Nanobody substitutions against the sporulation protein YlmC

The starting design is a 126-residue nanobody modelled against YlmC, a Halobellus sporulation protein of the PRC-barrel domain family. All structures and binding changes here are computed, with nothing measured in the lab.

Target sequence, possibly a single domain: MPNELAENLSGKEVMTSNGTYIGELHNIQMDVKTGTIGDLYVSPFENVRPEQHRFETTTDEGQQKFAIPVSRVKSVDDCVVVQQ

Starting design: QVQLVESGGGLVQPGGSLRLSCVASGFSKEVFPYLAFGWFRQAPGKEREGLSRIGSSDGGDTSYSDSVKGRFTISRDNAKNTVYLQMNSLKPEDTAVYYCARLYSSTFSVSNVKYWGQGTQVTVSS

Predicted complex (target, then binder):
Amino acid sequence: MPNELAENLSGKEVMTSNGTYIGELHNIQMDVKTGTIGDLYVSPFENVRPEQHRFETTTDEGQQKFAIPVSRVKSVDDCVVVQQ
Amino acid sequence: QVQLVESGGGLVQPGGSLRLSCVASGFSKEVFPYLAFGWFRQAPGKEREGLSRIGSSDGGDTSYSDSVKGRFTISRDNAKNTVYLQMNSLKPEDTAVYYCARLYSSTFSVSNVKYWGQGTQVTVSS
């Protein structure tokens, strides 16, 4: 995942490794000094509860987002796959 | 753009077999194994009903409705981005349009469908 450009990731579908659709990728936290990727911020699908997937949450412009650590990412291609 | 294209339908005698295929385009081979799919059908004058579903190749499972359990088998070939429905011991009551679907999760509800296929006709008749 460190080789992906942020613009290639925005709007991608996000799902768990067991096939549950989570929502769409909103943004990626990056440390500009080191270039390391931190959390992925995901706009949640309306029926997904963060506690069922052990996702942390945050608020951006009054909207709830999931904050998913990059360590849980299994795959990045057409979609982002995160470990359940 | 995501497309699901069913094939393998047709006319078959009672007791016969058919294998339906569903090719999923718009997803890479890296992603396809994680997707959940289902087969649904709609007979004339009836509501669309769920028949079977297959979850992620990484920890997912399969399920069948009571009406097809033991006769139909869902499977996938991740190298071909394809989902199959093997239908055995077909009955006239199985006559319907059959739909492949990409699911939001592993449940049978039509409200759980993210993308529908175009459908393929299966007719079981003497």

Numbering is sequential along each chain and follows no antibody scheme. Residues belong to the binder unless marked as the target's.

All three binding loops reach the target. In CDR1, F27 and V31 rest on target C79, S28 hydrogen-bonds to target D77 and D78, Y34 lies against target S17, K74 and V81, and L35 covers target M15. In CDR2, S56 meets target S17 and N18, while D58 forms a salt bridge with target K74. In CDR3, R102, K114 and Y115 gather around target E13, and Y104 lies against target Y21 and F45. This design is the current lead until a mutant outperforms it.

1. True or false: L35→A + S57→A + D58→E would boost the binder's predicted affinity. Prediction: False; affinity goes down. The mutant cannot be placed reliably on the target, so its contacts are unknown. Alanine may be too short to cover target M15 as L35 does. S57 has no steady contact to lose and glutamate keeps the charge of D58, but the three effects are not separated.

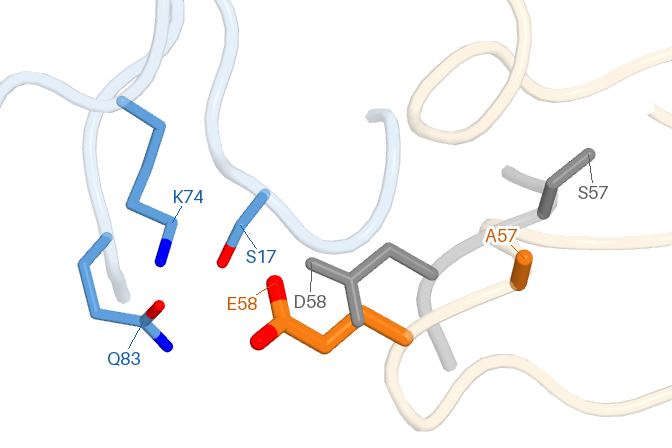
D58→E and S57→A near target S17, K74 and Q83, with old side chains gray, new ones orange and target residues blue. Only one of the repeated predictions is pictured each time, with dashes for its possible hydrogen bonds; some don't hold up in repeat predictions, and the text doesn't count them.

2. If we make G26→N + Y104→T + K114→H, do we lose modelled affinity? Prediction: Yes, it falls sharply, and no dependable pose emerges. G26 only grazes target D78, but Y104 packs against target Y21 and F45, and K114 pairs with target E13. Threonine lacks the aromatic ring and histidine is mostly uncharged, so the two CDR3 substitutions are plausible causes.

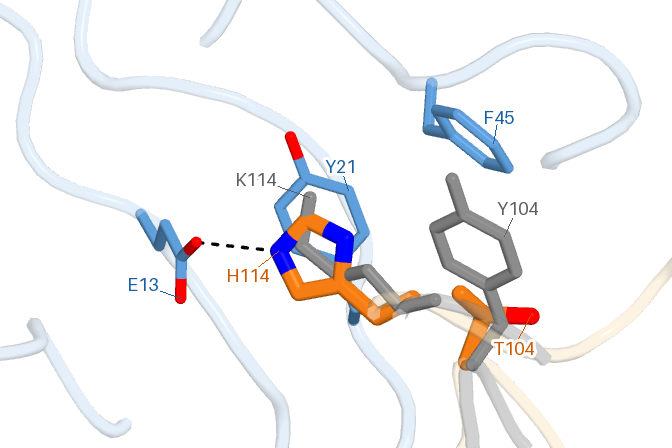
Y104→T and K114→H with target E13, Y21 and F45.

3. Assuming the D58→E + K114→E mutant were built, would it beat the current lead? Prediction: Probably not; it would fall far short. Its position on the target is uncertain. Position 58 stays acidic, whereas position 114 reverses its charge, which probably turns a salt bridge with target E13 into repulsion.

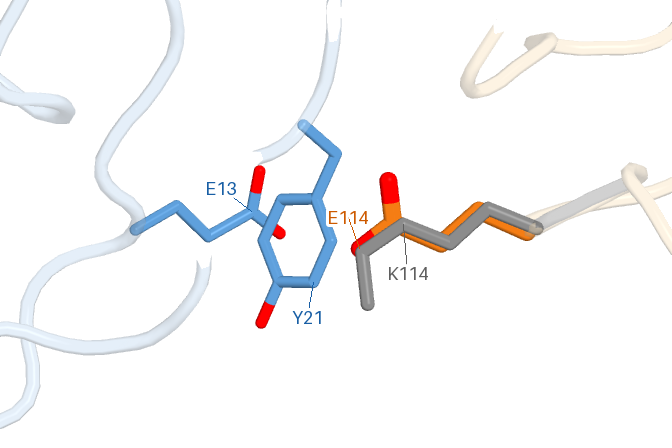
K114→E laid onto the earlier design's pose, beside target E13 and Y21.

4. What's the binding verdict on E30→I + D58→S + Y115→K? Prediction: Favorable, with stronger binding expected. E30 only brushes target S75 and D77, whereas I30 packs against that aspartate, as V31 now does too. Removing a negative charge beside an acidic loop may help, though no substitution is tested alone. The gain comes even as S58 gives up the salt bridge to target K74 and K115 loses the hydrogen bond to target E13. All three substitutions enter the current lead.

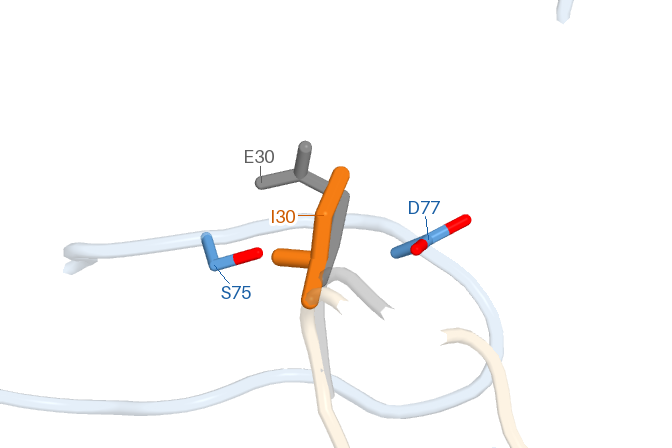
E30→I with target S75 and D77.

5. True or false: F27→W + Y34→F + S105→T would raise computed affinity. Prediction: False; affinity drops. W27 keeps the contact with target C79 and extends to target E13 and D78. F34 has the same neighbours as Y34, and T105, like serine, hardly reaches target T20. These contacts do not explain the decline, but they show that touching more of the target is no guarantee of improvement.

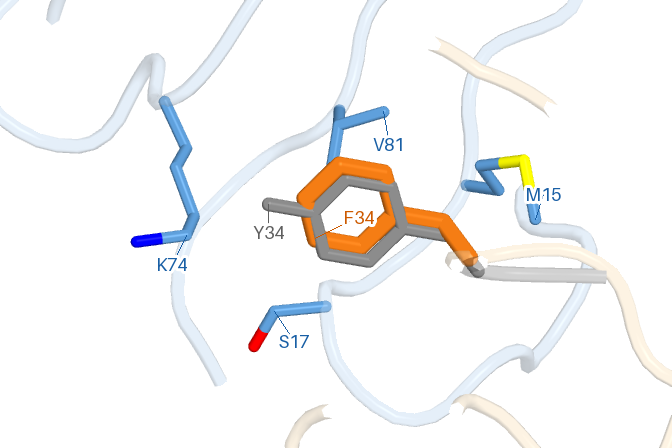
Y34→F among target M15, S17, K74 and V81.

6. Do we lose predicted affinity if we make F27→Y + S28→K? Prediction: Yes, a great deal. In the current lead, F27 rests on target C79 and S28 hydrogen-bonds to target D77 and D78, while the mutant has no trustworthy placement. Lysine complements those aspartates in charge, but may be too long to reproduce serine's close hydrogen bonds. The hydroxyl added at position 27 could also contribute.

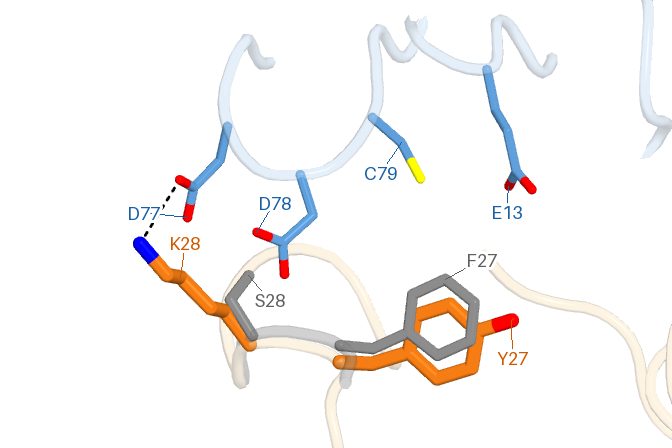
S28→K and F27→Y with target E13, D77, D78 and C79.

7. If the A36→V mutant were built, would it outperform the current lead? Prediction: Most likely, yes. Alanine scarcely reaches target G19, while valine packs against it. Y34 also gains a backbone-to-backbone hydrogen bond with that glycine and S105 settles against target T20, although V31 leaves target D77. Glycine leaves the target's backbone exposed, and valine's two extra methyl groups seem to fill the space above it. V36 is carried forward.

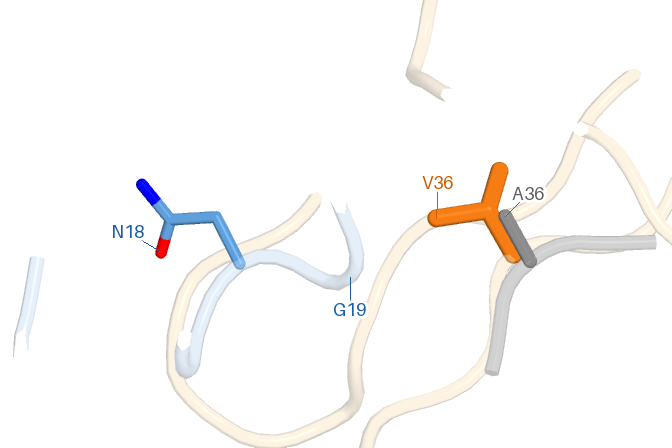
A36→V beside target N18 and G19.

8. What's the verdict on F27→H + Y34→Q? Prediction: Unfavorable, with much weaker binding and no reliable pose. F27 only skims target D78 and C79 at this stage, but Y34 lies across target S17, K74 and V81. Trading that broad ring for a flexible polar amide probably removes useful packing, though histidine may share the blame.

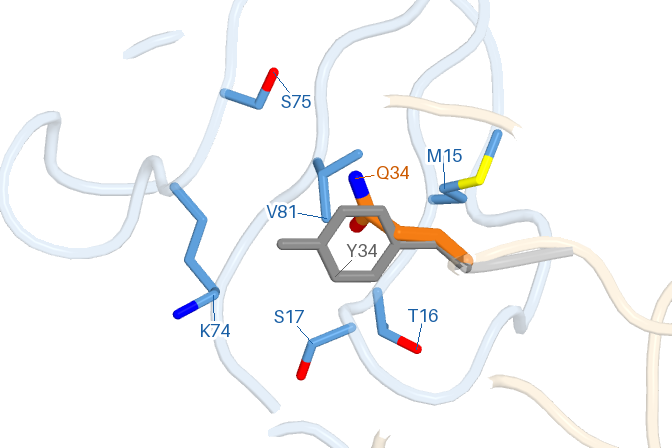
Y34→Q laid onto the earlier design's pose, near target M15, S17, K74 and V81.

9. True or false: V31→L + L35→Y + S58→L would improve modelled affinity. Prediction: False; it falls steeply. L31 trades target D78 for target D77, Y35 stays on target M15, and L58 loses serine's hydrogen bond to the backbone of target S17. S28 also loses its bonds to target D78, and I30 its packing. The larger side chains may push CDR1 out of place, a cost that new contacts, including a hydrogen bond from R102 to target Y21, do not appear to repay.

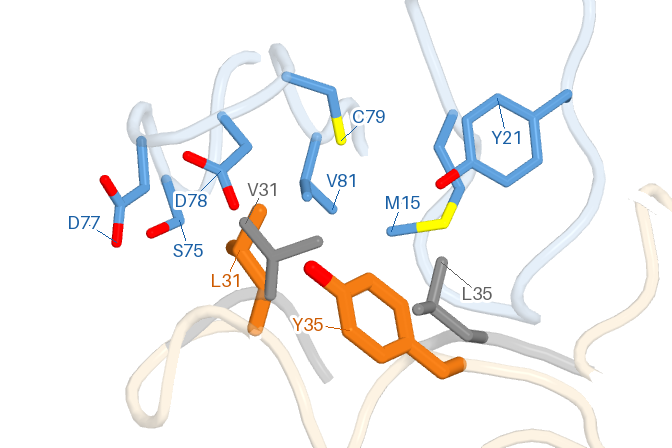
V31→L and L35→Y with target M15, D77, D78 and C79.

10. If we make V31→T + S58→D, does computed affinity suffer? Prediction: No, we gain affinity. Threonine is close to valine in shape and keeps the packing on target D78 and C79 while adding a hydrogen bond to that aspartate. D58 restores the starting salt bridge to target K74. Either or both could account for the gain, which survives the loss of the backbone bond between Y34 and target G19. Both substitutions join the current lead.

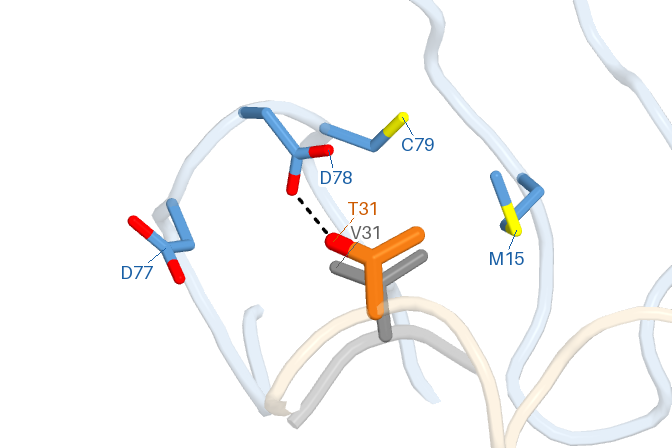
V31→T with target M15, D77, D78 and C79.

11. Would a T31→V + S105→D mutant beat the current lead? Prediction: Probably not; it would trail by a wide margin. V31 keeps its packing but cannot make threonine's hydrogen bond to target D78. D105 still lies against target T20, now placing a charge there with no evident partner. Either change could be costly.

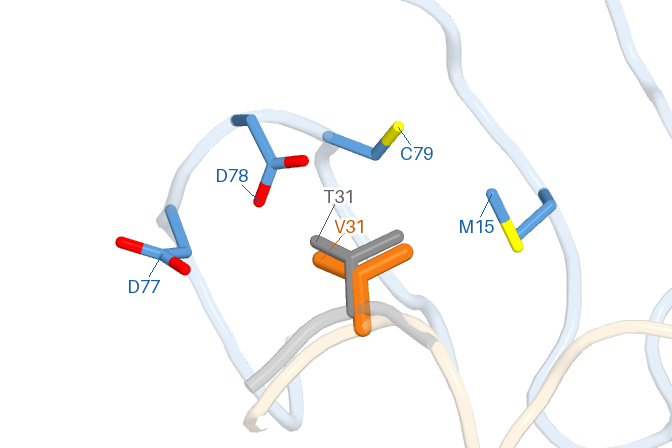
T31→V with target M15, D77, D78 and C79.

12. What's the binding verdict on Y34→K + V36→L? Prediction: Unfavorable; binding is expected to be far weaker. K34 holds on to target V81 but loses target S17, and L36 remains on target G19. Elsewhere, F27 leaves target C79, S56 loses its hydrogen bond, and T31 switches its bond from target D78 to target D77. The missing ring or the extra bulk at position 36 may unsettle both CDR1 and CDR2.

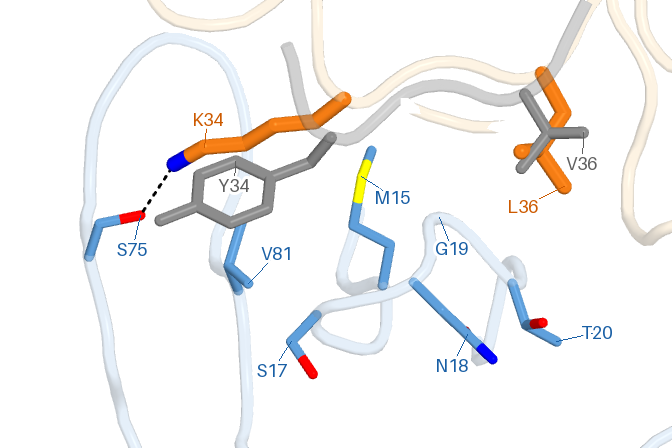
Y34→K and V36→L near target S17, G19 and V81.

13. True or false: K114→V would boost predicted affinity. Prediction: False; affinity goes down a long way. K114 forms a salt bridge with target E13 and lies against target Y21, whereas valine makes no lasting contact. S105 also comes away from target T20. This single substitution suggests that the site needs lysine's reach, its charge or both.

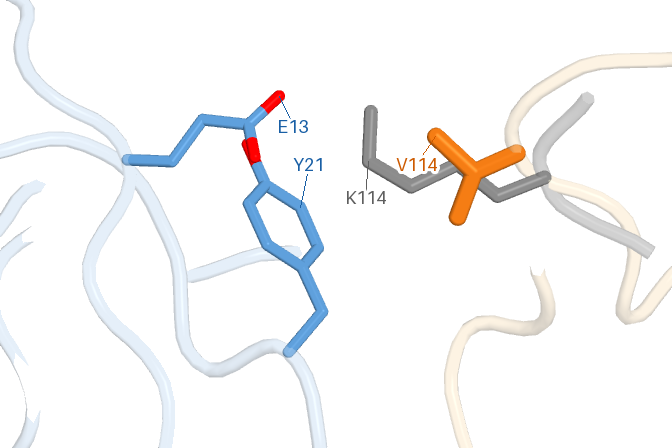
K114→V with target E13 and Y21.

14. If we make D58→H + S105→T, do we lose modelled affinity? Prediction: Yes, it falls. H58 gives up the salt bridge to target K74 and merely grazes target S17 and N18, while T105 loosens the contact with target T20. S105→T also appears in mutant 5, so its extra methyl group may fit poorly, but neither case isolates it.

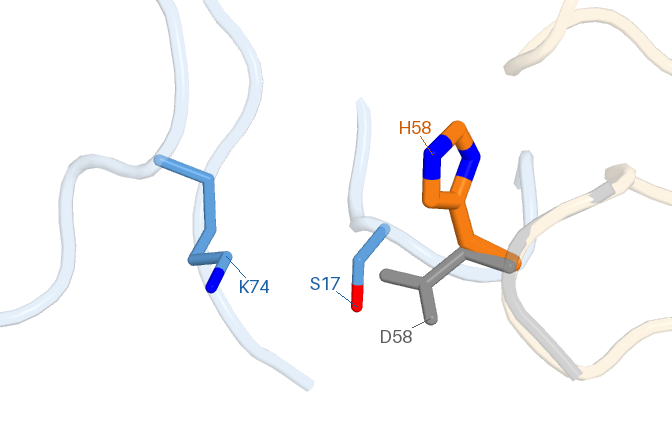
D58→H with target S17 and K74.

15. Assuming S28→R were built, would it surpass the current lead? Prediction: Probably not; it would fall far behind. Arginine gains a salt bridge to target D77 and keeps the backbone bond to target D78. However, serine's side-chain hydrogen bonds to both aspartates disappear, and I30 lifts off target D77. A close fit apparently matters more here than opposite charge.

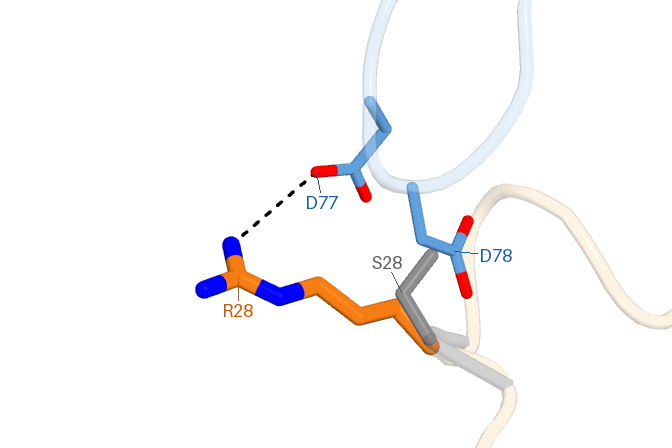
S28→R with target D77 and D78.

16. How does binding fare with F27→N + L35→K + S56→Q? Prediction: Unfavorably; it is much weaker. N27 loses the packing on target C79, and Q56 stays on target N18 without serine's bond to the backbone of target S17. K35 still touches target M15 and adds a salt bridge to target D78, but S28 loses its bonds to that aspartate and D58 parts from target K74. One new charge pair seems a poor exchange for so many interactions.

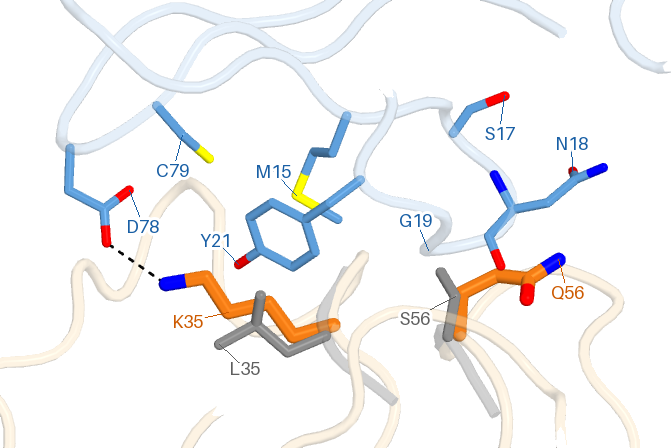
S56→Q and L35→K near target M15, S17, N18 and D78.

17. True or false: D58→E alone would increase computed affinity. Prediction: False; affinity stays about level. Glutamate keeps the salt bridge to target K74, presumably because the flexible lysine accommodates a longer partner. This points toward the other substitutions as the trouble in mutants 1 and 3, although those have a different background. The current lead keeps D58.

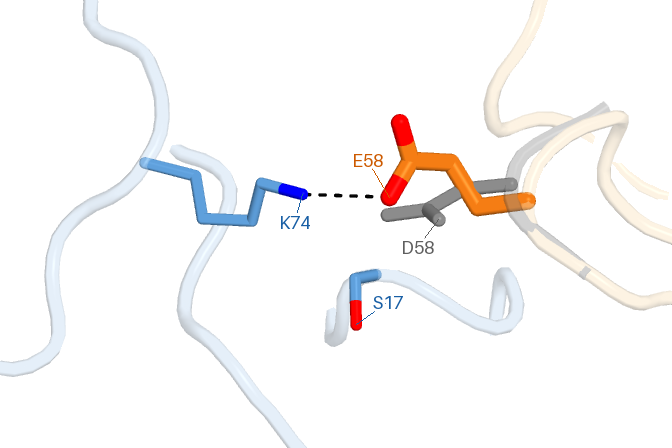
D58→E with target S17 and K74.

18. Does making S28→Y cost us predicted affinity? Prediction: Yes, heavily. Tyrosine packs against target V76 and makes a backbone bond to target D77, replacing serine's hydrogen-bond network. The binder shifts: F27 and I30 lose their packing, and T31 trades its bond with target D78 for bonds with target S75 and D77. The ring is probably too large for serine's place.

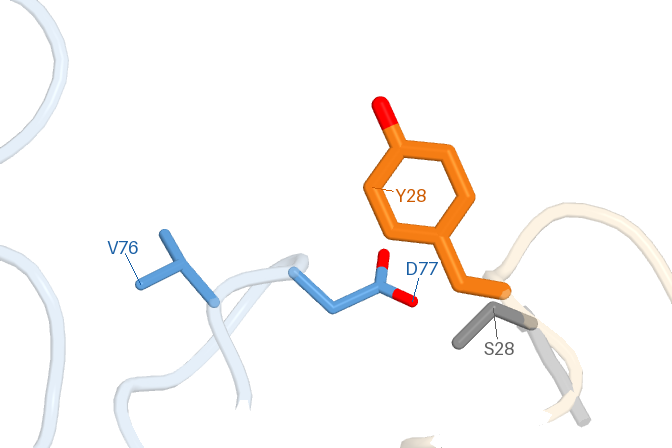
S28→Y near target V76 and D77, with the old binder laid onto the new pose.

19. Were S28→R + Y104→L built, would it beat the current lead? Prediction: Probably not; it would be far weaker. R28 again replaces serine's side-chain hydrogen bonds with a salt bridge to target D77. L104 preserves tyrosine's packing on target Y21 and F45 and the backbone bond to the former. Since S28→R alone causes a large drop, leucine's own effect remains unclear.

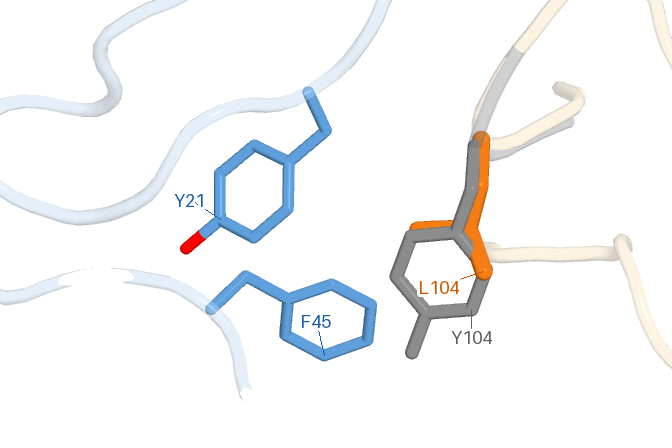
Y104→L with target Y21 and F45.

The best design overall is mutant 10, which differs from the start by E30→I + V31→T + A36→V + Y115→K, with position 58 back to aspartate. Its interface is modelled with confidence, and it is predicted to bind far better than the starting design.

Final sequence: QVQLVESGGGLVQPGGSLRLSCVASGFSKITFPYLVFGWFRQAPGKEREGLSRIGSSDGGDTSYSDSVKGRFTISRDNAKNTVYLQMNSLKPEDTAVYYCARLYSSTFSVSNVKKWGQGTQVTVSS

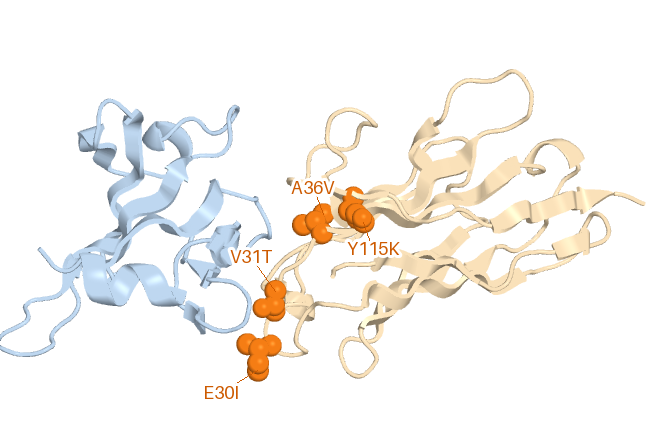
The final complex, with the target pale blue, the binder pale orange and side chains that differ from the start as orange spheres.

Against this target, the predictions favor small hydroxyl side chains facing the acidic loop: S28 for target D77 and D78, and probably T31 beside it. Hydrophobic and aromatic residues supply the surrounding fit, with F27 on target C79, I30 on target D77, Y34 on target S17 and V81, and L35 on target M15. V36, over target G19, is the one gain traced to a single substitution.

Beyond CDR1, the predictions favor a long, positive side chain at position 114, joining R102 at target E13. The best design also keeps Y104 against target Y21 and F45, serines at positions 56 and 105, and an acid at position 58 for target K74, where aspartate and glutamate serve about equally.

The clearest things to avoid are a large residue at position 28, even a positively charged one, and the loss of K114. Combined substitutions also argue, less directly, against removing the ring at position 34 or replacing F27 and L35. Throughout, a new contact is worth judging by the existing ones it displaces.